The binder covers a largely nonpolar surface on a putative pterin-4-alpha-carbinolamine dehydratase from Burkholderiaceae, formed by a helix, a neighbouring strand and the loops around them.

Target sequence: MIHKLTSEERKTRLEGLPHWTAVPGRDAIQRSLRFADFNEAFGFMTRVAIKAQEMNHHPEWFNVYNRVDVTLSTHDADGLTERDIELAQFIDRVCAHTLPAA

Starting binder, an 80-residue miniprotein: SKKLERLLDKLYEKIAEADKHLKENPELEPAIRQREKDGGFLIELEIKQDNPAGKKLEKKMNEVFSAFQQVMKQVKKESQ

Predicted complex (target, then binder):
Amino acid sequence: MIHKLTSEERKTRLEGLPHWTAVPGRDAIQRSLRFADFNEAFGFMTRVAIKAQEMNHHPEWFNVYNRVDVTLSTHDADGLTERDIELAQFIDRVCAHTLPAA
Amino acid sequence: SKKLERLLDKLYEKIAEADKHLKENPELEPAIRQREKDGGFLIELEIKQDNPAGKKLEKKMNEVFSAFQQVMKQVKKESQ
Repeated sequence: MIHKLTSEERKTRLEGLPHWTAVPGRDAIQRSLRFADFNEAFGFMTRVAIKAQEMNHHPEWFNVYNRVDVTLSTHDADGLTERDIELAQFIDRVCAHTLPAA
Repeated sequence: SKKLERLLDKLYEKIAEADKHLKENPELEPAIRQREKDGGFLIELEIKQDNPAGKKLEKKMNEVFSAFQQVMKQVKKESQ
């Protein structure tokens, strides 16, 4: 079974995810992204959704036109797990190849 | 796979059609929420403008979602 990260594990793993912030009042992390248009934003969401489907672990999305808010948590564990970290790392890699460094 | 590539081509075509409509009607800013529910996958769409341009966008977005679901179904098959 997937285990919820301990407080120490979360602290250590999140040091490697500087673009992600803790969600107040919830054991979850969030990253906000902005793209040139809807085409780029939903294309990004599609690439991530394919990985999520392969992992059988899906993010929570909020999208308005060119903006995407991604929230990661494992509902069955009521908190962050290794699957959330893996997906966050994948998202960072996708963004490093497709977005300007700003 | 060739089947997944064809499904992706269709999806990106529908995304581009929706994007074009949004660029022509920038006031329409649709909100999409996506989360797990009951062991499944839920997509919710909200368009605040209740006018012909908003209804056309809703149709375009539903076409995007249909193509997206076909892609996800195929990905699940290939990952089994």

The binder's two helices lie against the target helix, which runs from Phe38 to Glu54, while its first strand pairs with the target's Trp61 and Asn63. Every structure and every verdict on binding here comes from computation, with nothing measured. Each mutant is made from, and compared with, the incumbent, meaning the best design so far. Mutations are always in the binder.

## Positions 71, 76 and 79

Val71 to Tyr, Lys76 to Asn and Ser79 to His change the second helix, where the original residues touch the target's Ile50, Gln53 and, faintly, Glu54. This mutant is expected to be a much weaker binder. Asn76 hydrogen-bonds to Gln53, but contacts with the target's Phe42, Thr46 and Ala49 are lost elsewhere. No single mutation can be blamed.

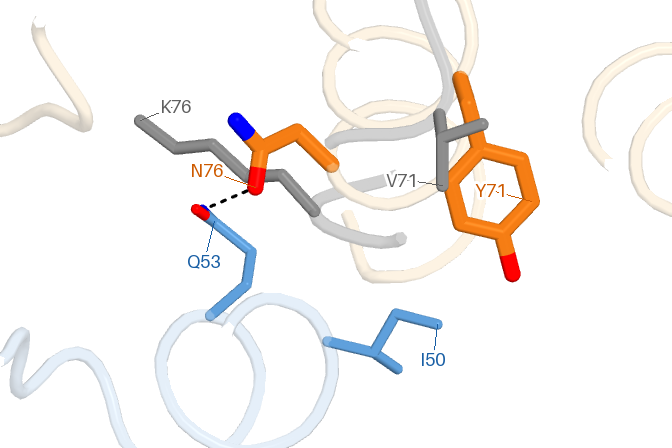
Lys76 to Asn and Val71 to Tyr beside target Ile50 and Gln53, with old side chains gray, new ones orange and target residues blue. The close-ups each come from a single predicted structure, whose polar contacts are dashed; the text counts only contacts that most of the models share.

## Position 31

Ala31 to Ser alters a first-strand residue resting against the target's Phe62. Predicted affinity hardly moves. Serine keeps the contact, probably because it is similarly small.

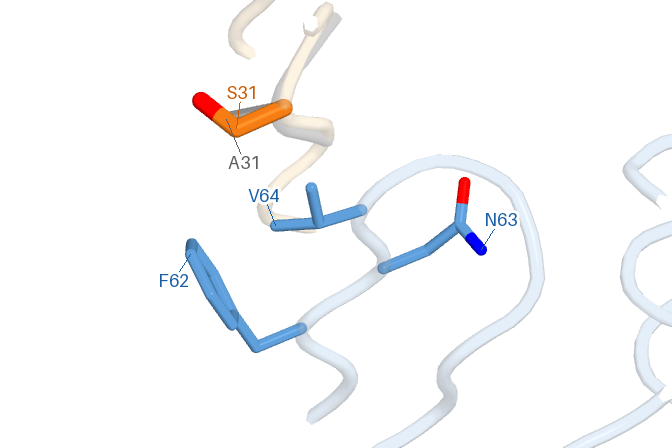
Ala31 to Ser near target Phe62, Asn63 and Val64.

## Position 47

Ile47 to Val trims a second-strand residue with no stable target contact. It is expected to make little difference. Valine also stays clear, and although the binder's Phe41 now reaches the target's Ala49 and Trp61, no benefit follows.

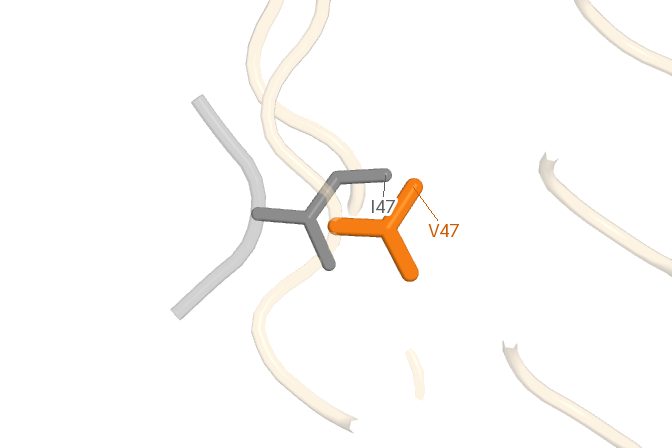
Ile47 to Val, with no target residue close enough to draw.

## Position 32

Ile32 to Asn replaces a residue that touches the target's Phe42 and Asn63 and pairs with the latter's backbone. The mutation is expected to enhance affinity, and this mutant becomes the incumbent. Asparagine gives up Phe42 but keeps the pairing and adds a hydrogen bond to Asn63, which may account for the gain in this setting.

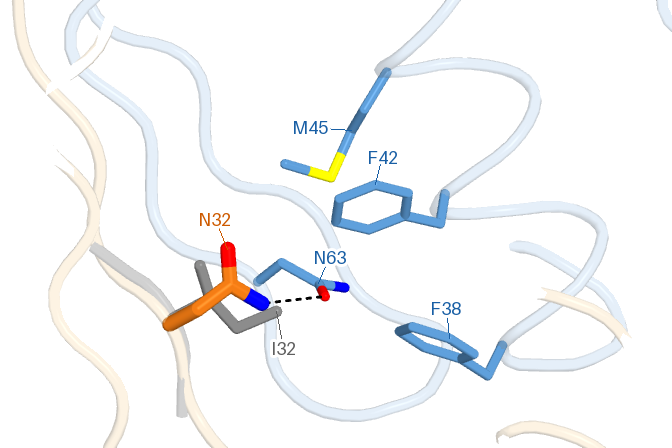
Ile32 to Asn among target Phe38, Phe42, Met45 and Asn63.

## Position 68

Phe68 to Tyr adds a hydroxyl to a second-helix ring lying against the target's Phe42 and Ala49. A weaker binder is expected. Tyrosine retains only Ala49, suggesting that a polar group fits poorly in this greasy patch.

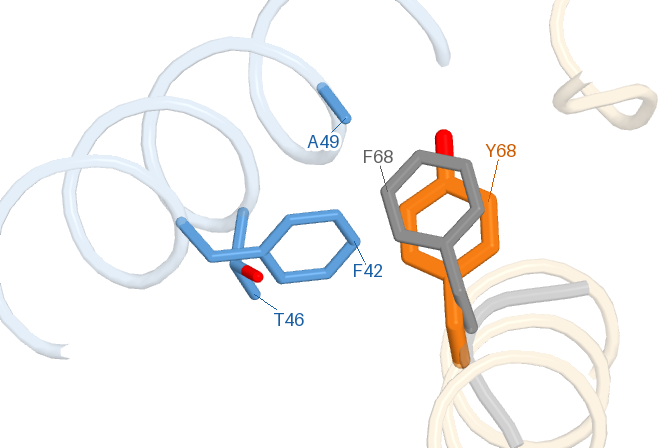
Phe68 to Tyr near target Phe42, Thr46 and Ala49.

## Position 35

Arg35 to His changes a strand residue that just grazes the target's Pro59 and Glu60. This is expected to hurt. Histidine makes no lasting contact, and the binder's Asp19 loses its packing against the target's Phe38. Removing positive charge near Glu60 may matter, though no salt bridge was present.

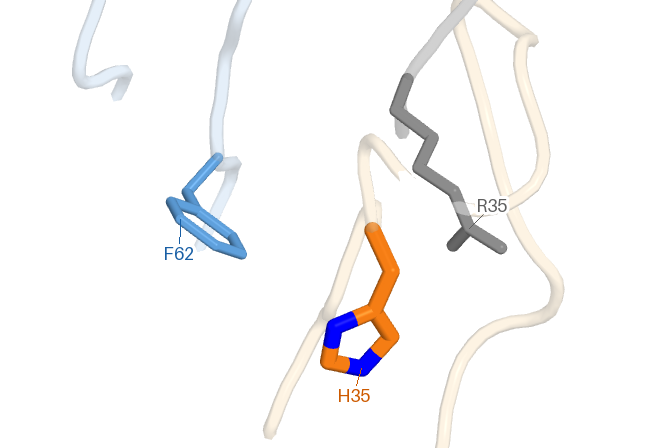
Arg35 to His near target Phe62, with the old binder laid onto the new pose.

## Position 30

Pro30 to Phe enlarges a first-strand residue that only brushes the target's Asn63, Val64 and Tyr65. The mutant is expected to be a stronger binder and takes over as incumbent, carrying Asn32 with it. The ring settles against all of those residues and the target's Phe38, probably burying aromatic surface that proline could not cover.

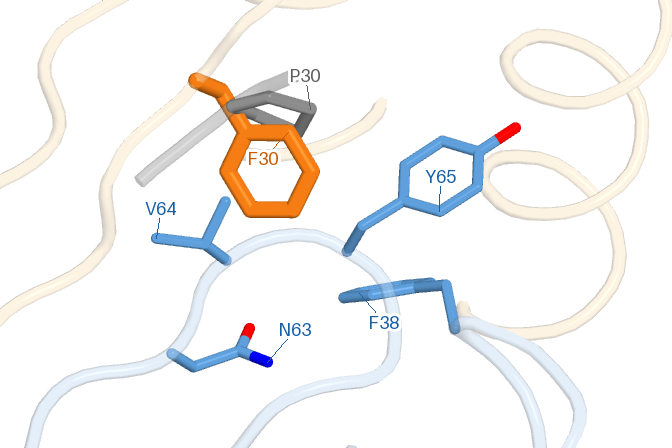
Pro30 to Phe beside target Phe38, Asn63, Val64 and Tyr65.

## Position 79

Ser79 to Tyr puts a ring near the binder's end, where serine skims the target's Glu54. It is expected to reduce affinity. Tyrosine leans on Glu54, but the target's Gln53 loses contact with the binder's Lys76 and its hydrogen bond from the Gly39 backbone. The bulk may disturb this end of the interface.

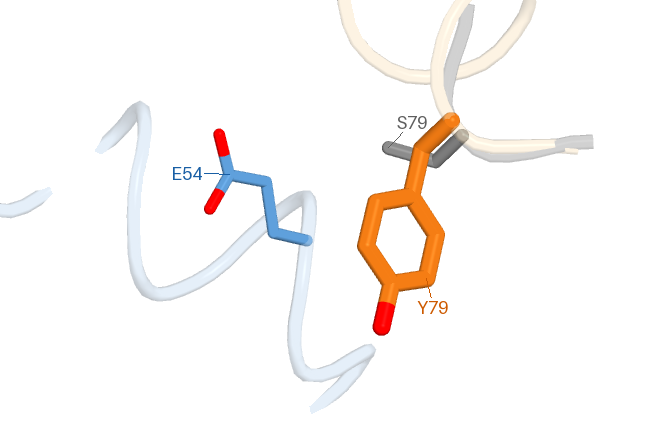
Ser79 to Tyr beside target Glu54.

## Position 3

Lys3 to Arg affects a first-helix residue that makes no consistent target contact. Affinity is expected to stay about level. Arginine keeps the charge and likewise remains off the interface.

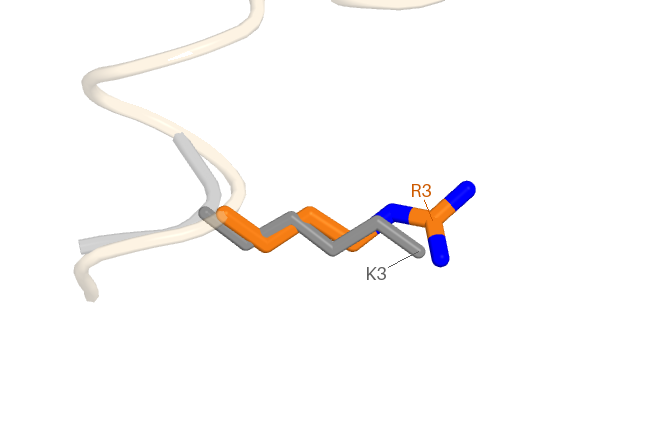
Lys3 to Arg, with no target residue within drawing range.

## Position 31 beside Phe30 and Asn32

Ala31 to Ser returns between new neighbours, with alanine still touching the target's Phe62. Here it is expected to hurt. Serine again holds Phe62, so the contacts do not explain the difference from its earlier neutral result.

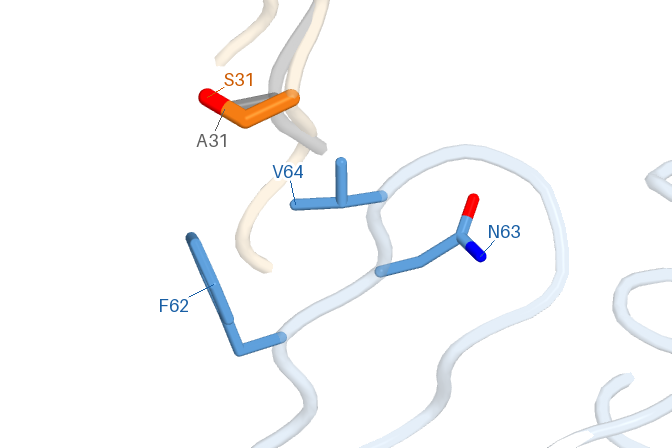
Ala31 to Ser alongside target Phe62, Asn63 and Val64.

## Position 79 revisited

Ser79 to Asn again replaces the serine at the fringe of the target's Glu54. No real change in affinity is expected. Asparagine touches Glu54 and hydrogen-bonds to its backbone, but a bond at the rim may do little more than replace one to water.

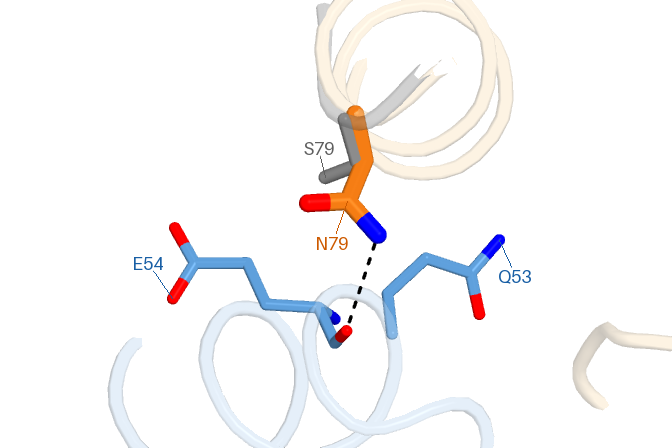
Ser79 to Asn near target Gln53 and Glu54.

## Positions 12, 18 and 65

Tyr12 to Lys, Ala18 to Val and Phe65 to Tyr come together. Tyr12 lightly touches the target's Gly43, Thr46 and Arg47, while Ala18 meets its Phe38 and Phe65 its Phe42. The combination is expected to reduce affinity. Val18 keeps its contact, but Lys12 and Tyr65 hold none. Reduced coverage of the target helix is a plausible cause, though the mutations cannot be separated.

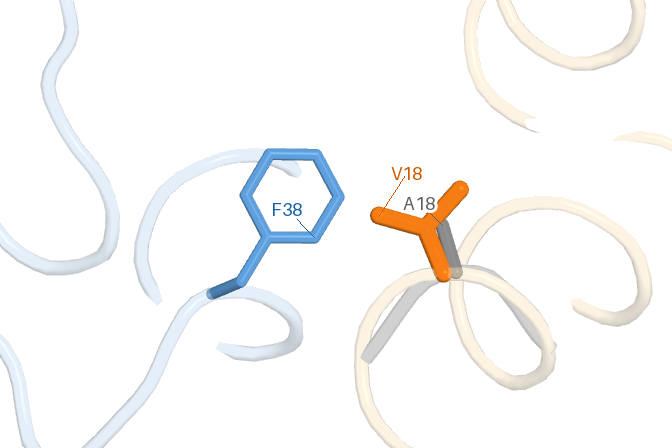
Ala18 to Val against target Phe38.

## Position 72

Met72 to Gln replaces a residue that spans the target's Ala49, Ile50 and Gln53, with a backbone hydrogen bond to the last. The result is expected to be a weaker binder. Glutamine keeps only Ala49, and hydrogen bonds from the binder's Gln34 and Gly39 also vanish. Its amide probably cannot match methionine's flexible, nonpolar packing.

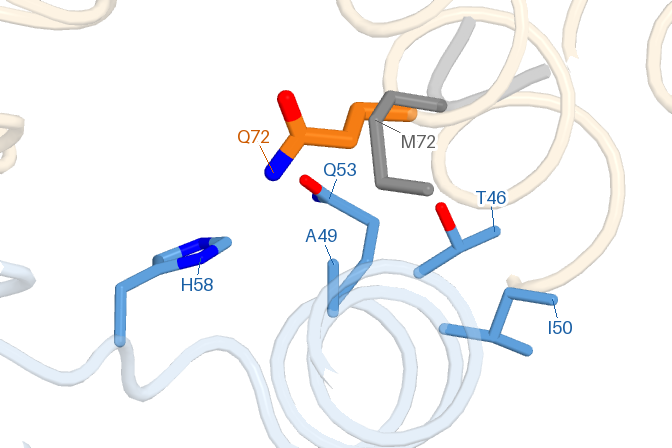
Met72 to Gln among target Thr46, Ala49, Ile50, Gln53 and His58.

## Position 47 revisited

Ile47 to Val is repeated in the present incumbent, where isoleucine still sits away from the target. It is expected neither to help nor to hurt, and valine makes no contact either.

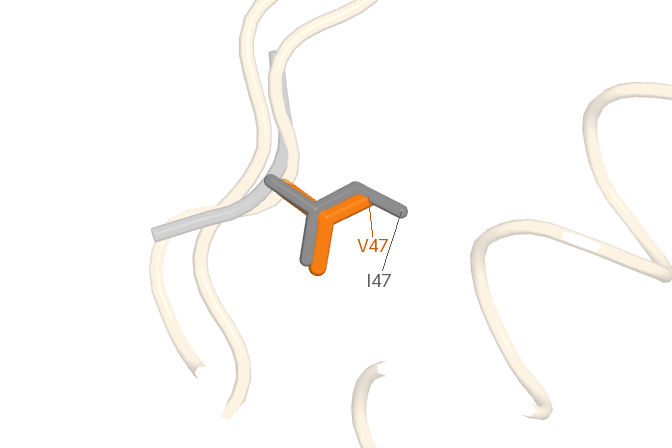
Ile47 to Val, too far from the target for any of its residues to appear.

## Positions 31, 32 and 43

Ala31 to Ser, Asn32 to Ile and Ile43 to Thr are combined. Ala31 touches the target's Phe62, Asn32 pairs with its Asn63, and Ile43 has no regular target contact. Together they are expected to enhance affinity, and all three pass into the new incumbent.

Ser31 keeps Phe62 and Thr43 stays off the interface. The restored Ile32 keeps the backbone pairing and meets the target's Phe38 and Phe42, while the binder's Phe30 lets go of the target's Val64. Isoleucine may suit position 32 better with Phe30 nearby, but no mutant isolates that effect.

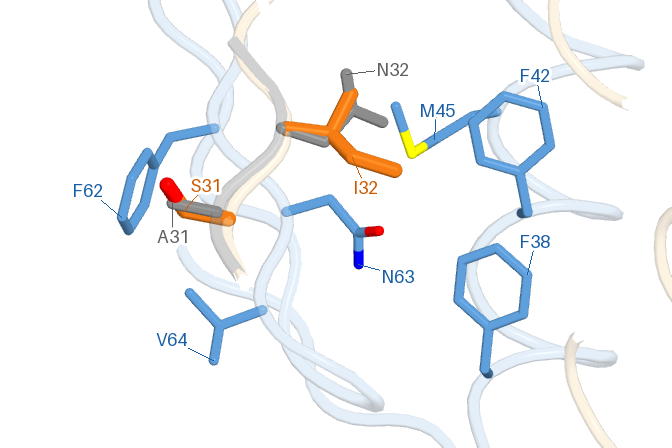
Asn32 to Ile and Ala31 to Ser near target Phe38, Phe42, Met45, Phe62, Asn63 and Val64.

## Positions 15, 41 and 68

Ile15 to Met, Phe41 to Tyr and Phe68 to Arg all alter interface residues. On the target, Ile15 touches Phe38, Asn39 and Phe42; Phe41 touches Ala49, His58, Pro59 and Trp61; and Phe68 touches Phe42 and Ala49. Affinity is expected to fall sharply.

Tyr41 hydrogen-bonds to Trp61 and the Pro59 backbone, yet it and Arg68 both leave Ala49, and Met15 leaves Phe38. Placing a charge in the nonpolar patch is a likely cost, though the blame may be shared.

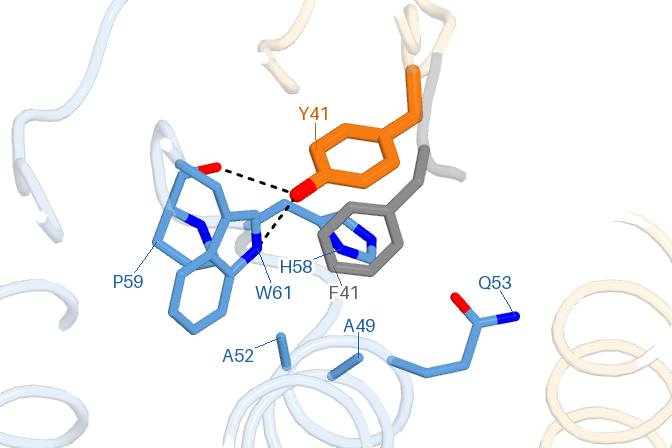
Phe41 to Tyr among target Ala49, Ala52, Gln53, His58, Pro59 and Trp61.

## What the predictions favor

The best design overall differs from the start by Pro30 to Phe, Ala31 to Ser and Ile43 to Thr. It is expected to be a much stronger binder, and its interface is modelled with confidence.

Final sequence: SKKLERLLDKLYEKIAEADKHLKENPELEFSIRQREKDGGFLTELEIKQDNPAGKKLEKKMNEVFSAFQQVMKQVKKESQ

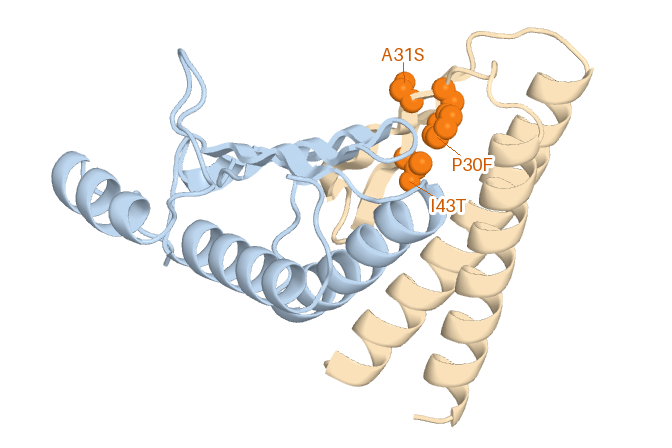
The final complex, with the target pale blue, the binder pale orange and side chains that differ from the start as orange spheres.

The predictions favor nonpolar cover for the target's Phe38, Phe42, Ala49 and Ile50. The binder supplies it through Ile15, phenylalanines at 41, 65 and 68, and Met72, with an aromatic ring at 30 reaching the target's Phe38 and Tyr65. Binder positions 32 and 34 maintain backbone pairing with the target's Asn63 and Trp61, and either Asn or Ile can serve at 32, depending on context. Arg35 is worth keeping, whereas positions 3 and 47 tolerate conservative swaps.

The things to avoid are polar groups at binder positions 68 and 72, a bulky ring at 79, and new hydrogen bonds that come at the expense of central nonpolar packing.